Engineer: The target is a phage tail protein from Salmonella enterica: SPLTCTPALLNLLAYDRDISRFDGEPLELFRRRVAYAFVNARDAGSVEGFISIFERLGIGYVELLERQPGIDWDVIQVRVTDSQIATNTQLMIQIIRQYGRTCRRYQFEVITSEQ

The starting antibody Fv, with heavy (HC) and light (LC) chains each numbered sequentially, is: VH: EVQLQQSGPELVRPGASMKISCKASGYTITDHNMNWVKQSHGKNLEWIGLIYTLTGNPSYNQKFKGKATLTVDKSSSTAYMELLSLTSEDSAVYYCARTNGEKGSLRAMDYWGQGTTLTVSS VL: QAVVTQESALTTSPGETVTLTCRSSTGAVTTSNYANWVQEKPDHLFTGLIGGTSNRFPGVPARFSGSLIGDKAALTITGAQTEDEAIYFCALALGPLRVFGGGTKLTVL

Predicted structure:
């Protein structure tokens, strides 16, 4: 299991699953990304499934906004709070790179979580 | 066996703060998010919020922002909810409830704590 | 604003099949609402039954099943037993929010 295996085996599984550890990534998070690679790939096939990847990896709920006024048709906005992006930017980039739609560009729309 | 053990009942004065603990056993606390739920008058359930236990990020129902603060201590496998500026309207039974993260049921609550009765009186 | 509505009470008999429903004021219930069914027995004993609309949690008897029926989430108990007498809540995920219904008191006579 990627959650408990040796570092050597973990790195092999990560390579096989196309998951690279980003600078500063906690080991526990990296193990989760490797362990959930299959279920995350399965879920990437729908809008709701893609959103669920963010929650599964501990970012929280995000919204996807498509075809917004004044925004090019191929741009998908990921609506996030300032606290979500402040602590999760690299993880979000990895989720988009690994599981995002290939013919789309992604932008973050940052909102304040306050009233 | 998965168990969520909450701290015991509390009697507190108006204006005080208090912290309810929820100790998880039988699983690794960071594998499942922890929800908090208020039961008023022995029937109505309201979702207070949850803590993403892997990252420590909380998410709140807007109604409870400013009232509740959710935290987790990974080393003790314990989630906490602190309730602030208590009034008689905060008297209720409070539950922690684990999110089931398996088989795609990320939002479902599977195991619940036994409940913590809070009484706010003058 | 969002209201989740359940039958207030239902009565059944041992061996019968009964279906509880869960309706959202915001529209039809879909799999994106991750319908969750929870049983409350006396005194404040809460147990999760079903999540993600139809996924039965480990240890939950096979007589409990979850589905979507029309615009609603549904909990079906096939072959009700006397120990199934309880209050059943549904909860729906509406964006980041979770909303509970008012609960259905099931009586098994």
């Amino acid at each position: 299991s990627p959650l408990t295996c040796t570092p050597a085996l973990l790195n092999l599984l990560a390579y096989d699953r196309d998951i690279s550890r980003f600078d500063g990534e906690p080991l526990e998070l990296f193990r989760r990304r490797v362990a959930y690679a299959f279920v995350n790939a399965r879920d990437a096939g729908s809008v709701e499934g893609f959103i669920s990847i963010f929650e599964r990896l501990g970012i929280g709920y995000v919204e996807l906004l498509e075809r917004q006024p004044g925004i090019d048709w191929d741009v998908i906005q990921v609506r996030v709070t300032d606290s979500q992006i402040a602590t999760n930017t690299q993880l979000m980039i990895q989720i988009i790179r690994q599981y995002g739609r290939t013919c789309r560009r992604y932008q973050f729309e940052v909102i304040t979580s306050e009233q | 066996e998965v168990q969520l053990q909450q701290s015991g009942p509390e009697l507190v004065r108006p204006g005080a703060s208090m912290k309810i603990s929820c100790k998880a056993s039988g699983y690794t606390i960071t594998d499942h998010n922890m929800n908090w739920v208020k039961q008023s008058h022995g029937k109505n359930l309201e979702w207070i919020g949850l803590i993403y236990t892997l990252t420590g990020n909380p998410s709140y129902n807007q109604k409870f922002k400013g009232k509740a603060t959710l935290t987790v201590d990974k080393s003790s496998s314990t989630a906490y909810m602190e309730l602030l500026s208590l009034t008689s309207e905060d008297s209720a039974v409070y539950y922690c409830a684990r999110t089931n993260g398996e088989k795609g049921s990320l939002r479902a609550m599977d195991y619940w704590g036994q409940g913590t009765t809070l009484t706010v009186s003058s | 604003q969002a209201v989740v509505t359940q039958e207030s009470a239902l009565t059944t008999s041992p061996g019968e099949t009964v279906t509880l429903t869960c309706r959202s004021s915001t529209g039809a219930v879909t799999t994106s609402n991750y319908a969750n069914w929870v049983q409350e027995k006396p005194d404040h004993l809460f147990t999760g039954l079903i999540g993600g609309t139809s996924n039965r949690f480990p240890g939950v008897p096979a007589r409990f099943s979850g589905s979507l029926i029309g615009d609603k989430a549904a909990l079906t108990i096939t072959g009700a037993q006397t120990e199934d007498e309880a209050i059943y809540f549904c909860a729906l995920a509406l964006g980041p929010l979770r909303v509970f219904g008012g609960g259905t008191k099931l009586t098994v006579l």

Analyst: All structures and outcomes here are computed predictions, not measurements.

Engineer: What does HC R107K do? In CDR-H3, R107 lies against target E55 and forms a salt bridge with it.

Analyst: It is predicted to weaken binding, so the starting design remains the template. The variant cannot be placed reliably. Lysine keeps the charge, but arginine's broader hydrogen-bonding group may matter in these surroundings.

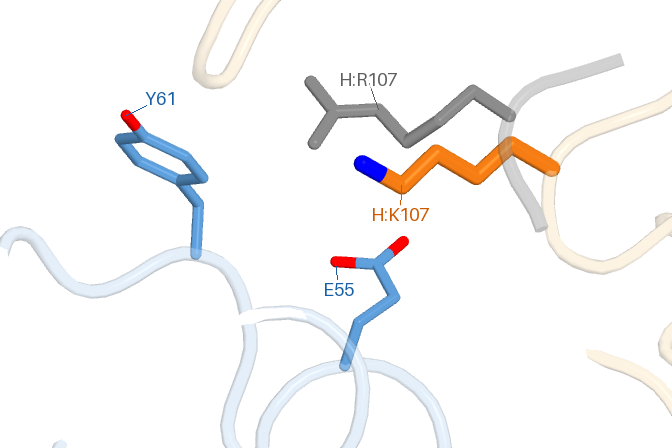
HC R107K near target E55 and Y61, with the old side chain gray, the new one orange and target residues blue. Here and below, any dashes link polar atoms that lie close in one sampled model; the discussion ignores those that don't recur across predictions.

Engineer: How about HC Y52W+N100D? Y52 in CDR-H2 hydrogen-bonds to target E55 and rests against E55, G58 and G60. N100 in CDR-H3 has no lasting contact.

Analyst: The pair is predicted to impair binding, and the placement is uncertain. Tryptophan lacks tyrosine's hydroxyl, while aspartate adds negative charge near an acidic site. Either could contribute.

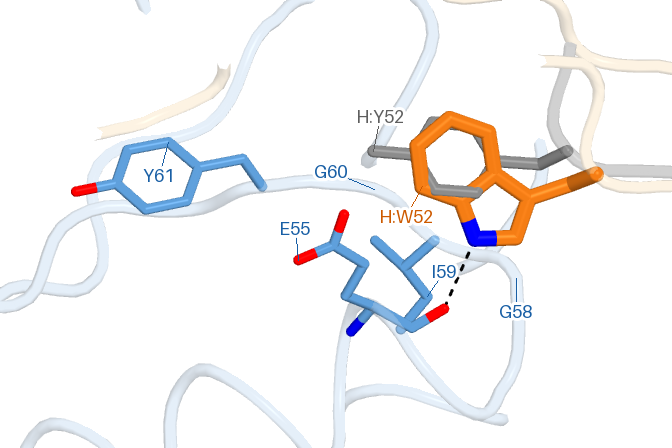
HC Y52W with target E55, G58, I59, G60 and Y61.

Engineer: And LC G95L, where the CDR-L3 glycine just grazes target Y61?

Analyst: That swap is predicted to destabilize the complex, and no dependable pose emerges. The loop may need glycine's backbone freedom or lack room for leucine.

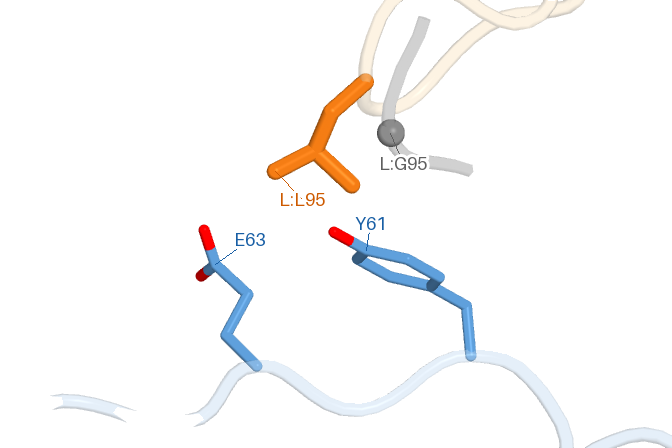
LC G95L laid onto the earlier design's pose, with target Y61 and E63.

Engineer: Take HC N57L+R107H. N57 in CDR-H2 hydrogen-bonds to the backbone of target G58, and R107 pairs with target E55.

Analyst: Predicted binding diminishes, with the new contacts unresolved. Leucine's side chain cannot hydrogen-bond, and histidine is shorter than arginine and mostly neutral, so both polar links may suffer.

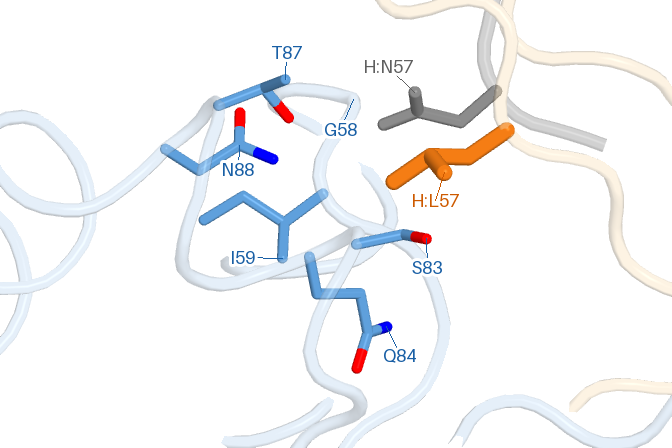
HC N57L with target G58, I59, S83, Q84, T87 and N88.

Engineer: What about HC L54V+N57K? L54 in CDR-H2 nestles against target E28, L29 and R32, and N57 holds the target's G58 backbone.

Analyst: This variant is predicted to weaken binding and has no trustworthy placement. Valine may be too short to cover that helical patch, or lysine too long for asparagine's close hydrogen bond.

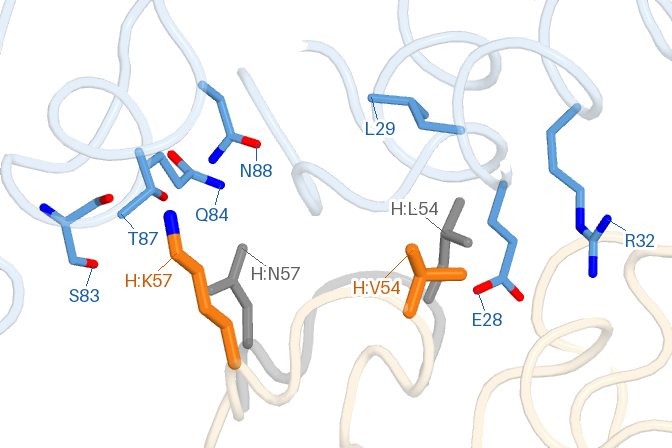
HC L54V+N57K laid onto the earlier design's pose, with target E28, L29, R32, S83, Q84, T87 and N88.

Engineer: And HC L54I, replacing the same leucine against target E28, L29 and R32?

Analyst: It is predicted to boost binding greatly and becomes the template. Isoleucine meets the same residues, while HC D31 loses its salt bridge to target R32, so the contacts alone don't explain the gain. Perhaps branching nearer the backbone, at leucine's size, fits the helix better.

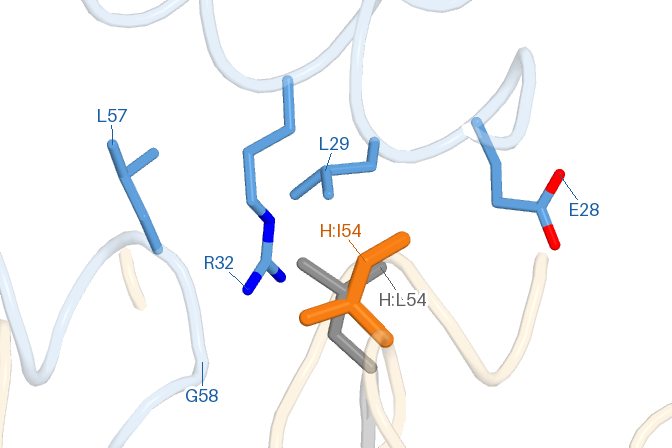
HC L54I with target E28, L29, R32, L57 and G58.

Engineer: What happens with HC T30N plus LC G95A? T30 in CDR-H1 now makes a backbone hydrogen bond with target R32, and G95 brushes target Y61.

Analyst: Together they are predicted to impair binding severely, leaving the pose in doubt. Asparagine might shift CDR-H1, or even a methyl group might disturb CDR-L3. The effects can't be separated.

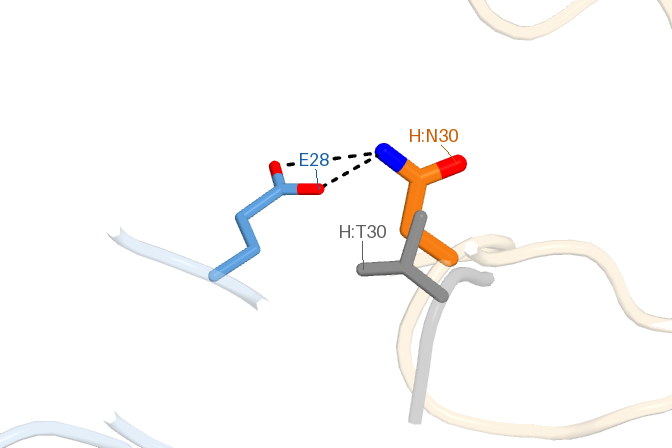
HC T30N with target E28.

Engineer: Consider HC Y52W alone. The tyrosine still hydrogen-bonds to target E55 and covers G58 and G60.

Analyst: The swap is predicted to destabilize the complex greatly, with no reliable placement. This time tryptophan alone is responsible. The target's glycines probably let a small ring lie close while its hydroxyl reaches E55, an arrangement the larger indole may not match.

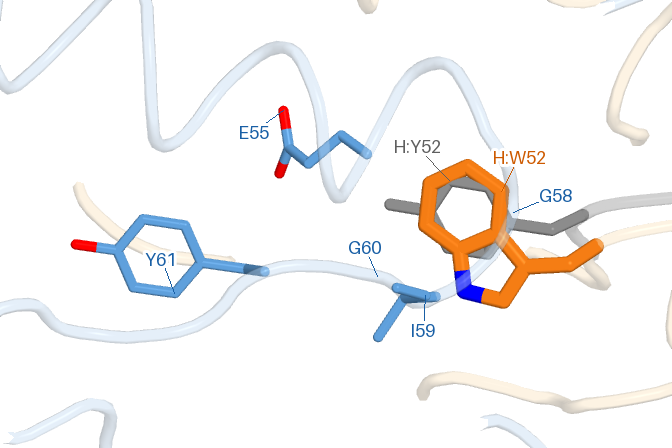
HC Y52W with target E55, G58, I59, G60 and Y61.

Engineer: How does HC L106Y+R107K fare? L106 in CDR-H3 leans on target S52, E55 and R56, beside R107's salt bridge to E55.

Analyst: It is predicted to diminish binding, so the L54I design stays the template. K107 keeps the salt bridge, but Y106 only skims target S52 and R56. A rigid ring may follow this helix less closely than leucine, though the lysine could also contribute.

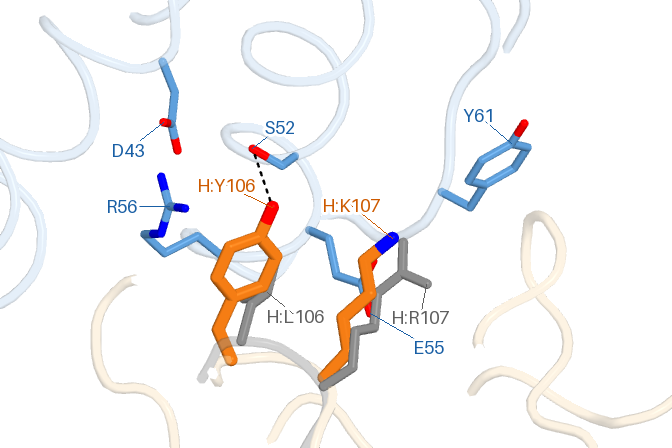
HC L106Y+R107K with target D43, S52, E55, R56 and Y61.

Engineer: What of HC P58T+E102K, in CDR-H2 and CDR-H3? Neither old residue touches the target consistently.

Analyst: The pair is predicted to strengthen binding and is carried forward. T58 still makes no regular contact, and K102 only brushes target Y36, which explains little. The charge reversal may suit the acidic site, or removing proline may relax CDR-H2.

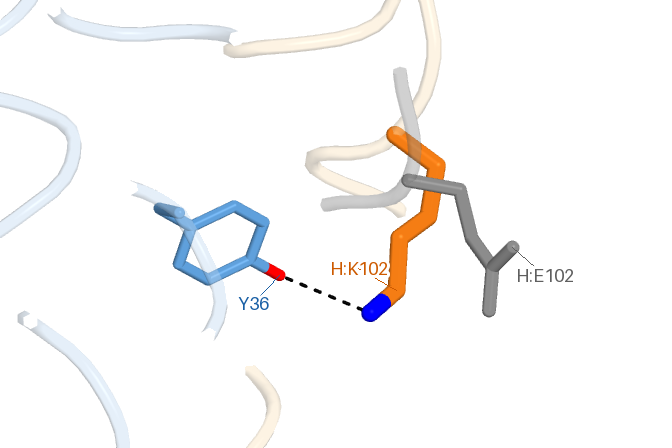
HC E102K with target Y36.

Engineer: And LC G95R+P96L? G95 grazes target Y61, while P96 sits against it.

Analyst: Predicted binding weakens sharply, and the variant's position is unclear. Glycine and proline often shape a tight turn, so replacing both may distort the loop that presents proline to the aromatic ring.

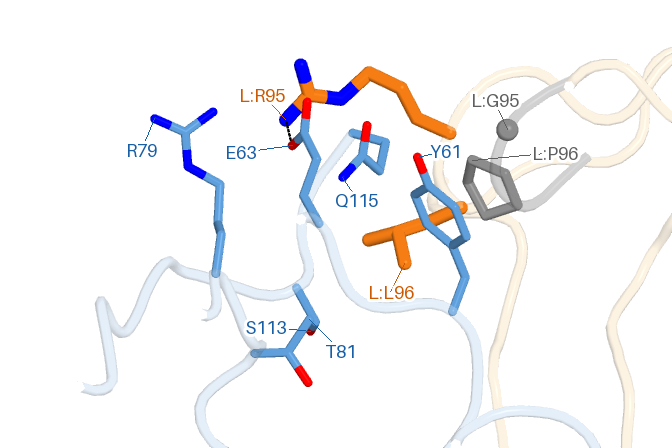
LC G95R+P96L with target Y61, E63, R79, T81, S113 and Q115.

Engineer: Suppose we take HC I54Y plus LC P96I. I54 rests on target E28, L29 and R32, and P96 on target Y61.

Analyst: That combination is predicted to destabilize the complex severely, with no convincing pose. Tyrosine could crowd the helix, and isoleucine lacks proline's backbone constraint. Neither is tested alone.

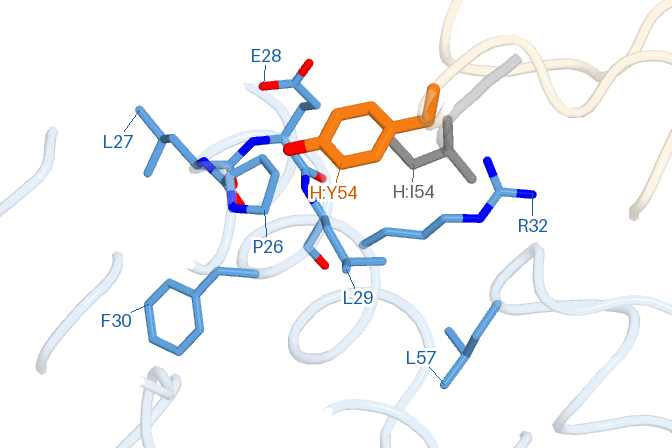
HC I54Y laid onto the earlier design's pose, with target P26, L27, E28, L29, F30, R32 and L57.

Engineer: What about HC R107K plus LC L94F? R107 forms its salt bridge with target E55, and L94 in CDR-L3 has no persistent target contact.

Analyst: This variant is predicted to improve binding and takes over as the template. K107 lies against E55 without the salt bridge, and F94 makes no steady contact, so the interface offers no clear explanation. Phenylalanine might support the loops from within. Since R107K alone is unfavorable in the starting design, lysine's effect may depend on this partner or on the swaps adopted since.

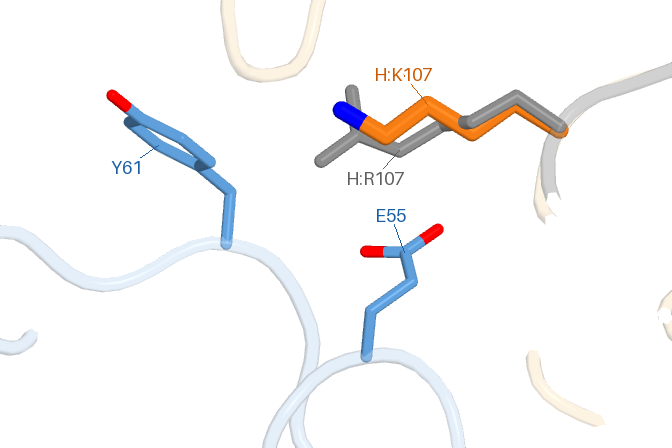
HC R107K with target E55 and Y61.

Engineer: How about HC T55H+K107Y? T55 in CDR-H2 touches target G58 and hydrogen-bonds to its backbone, and K107 lies on target E55.

Analyst: They are predicted to impair binding greatly, and the contacts can't be established. Histidine may be too bulky for threonine's close approach, and tyrosine removes a positive charge beside the glutamate.

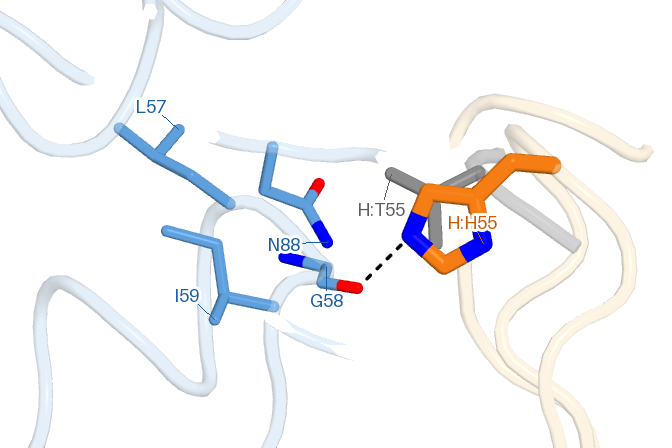
HC T55H with target L57, G58, I59 and N88.

Engineer: And HC L106V plus LC S32A? L106 spans target S52, E55 and R56, while S32 in CDR-L1 hydrogen-bonds to target E48.

Analyst: Predicted binding diminishes greatly, so the template is unchanged. V106 reaches only E55, and A32 touches E48 without a hydrogen bond. HC D31 and K103 gain backbone hydrogen bonds with target R32 and R56, respectively, but these apparently cannot offset the shorter reach and missing hydroxyl.

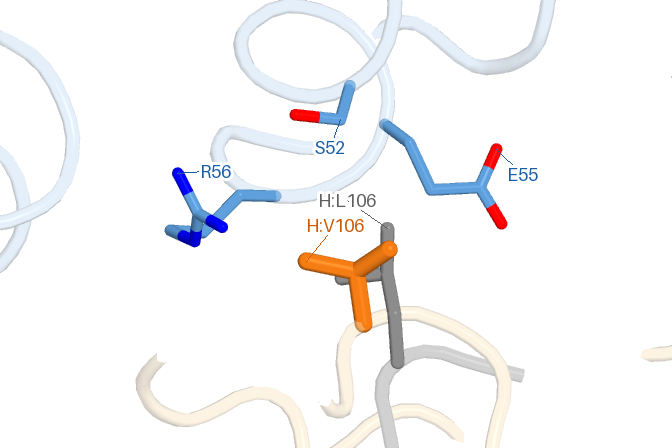
HC L106V with target S52, E55 and R56.

Engineer: Which design comes out best overall?

Analyst: The one with HC L54I+P58T+E102K+R107K and LC L94F. It is predicted to bind far more strongly than the start, with a confidently modelled interface. Its sequence is: VH: EVQLQQSGPELVRPGASMKISCKASGYTITDHNMNWVKQSHGKNLEWIGLIYTITGNTSYNQKFKGKATLTVDKSSSTAYMELLSLTSEDSAVYYCARTNGKKGSLKAMDYWGQGTTLTVSS VL: QAVVTQESALTTSPGETVTLTCRSSTGAVTTSNYANWVQEKPDHLFTGLIGGTSNRFPGVPARFSGSLIGDKAALTITGAQTEDEAIYFCALAFGPLRVFGGGTKLTVL

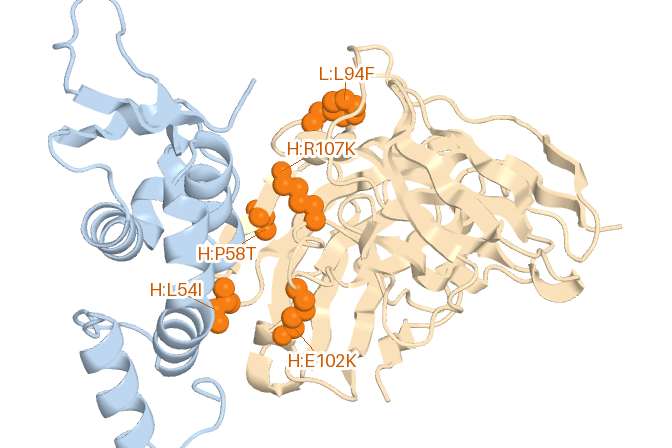
The final complex, with the target pale blue, the binder pale orange and side chains that differ from the start as orange spheres.

Engineer: So what does this target want from a binder?

Analyst: The predictions favor a close fit around target E55 and the neighboring glycine-rich loop. HC Y52 hydrogen-bonds to E55, LC R98 forms a salt bridge with it, and HC 107 is best kept long and positive, with arginine or lysine depending on context. Small polar residues at HC T55 and N57 hold the target's G58 backbone, and N57 also bonds to target I59, T87 and N88.

Medium-sized aliphatic side chains suit the helices: HC I54 on target E28, L29 and R32, and HC L106 on target S52, E55 and R56. At the edges, LC P96 meets target Y61, LC S32 offers a hydroxyl to target E48, and HC T30 makes a backbone bond with target R32. HC framework residues Q62 and K65 reach target Q115 and S113.

The clearest things to avoid are tryptophan at HC 52 and leucine in place of LC G95. On weaker evidence from paired swaps, the predictions also disfavor valine or tyrosine at HC 54 and 106, and replacing HC T30, T55 or N57, or LC S32 or P96. They leave room for change away from the main contacts, where HC P58T+E102K helps as a pair.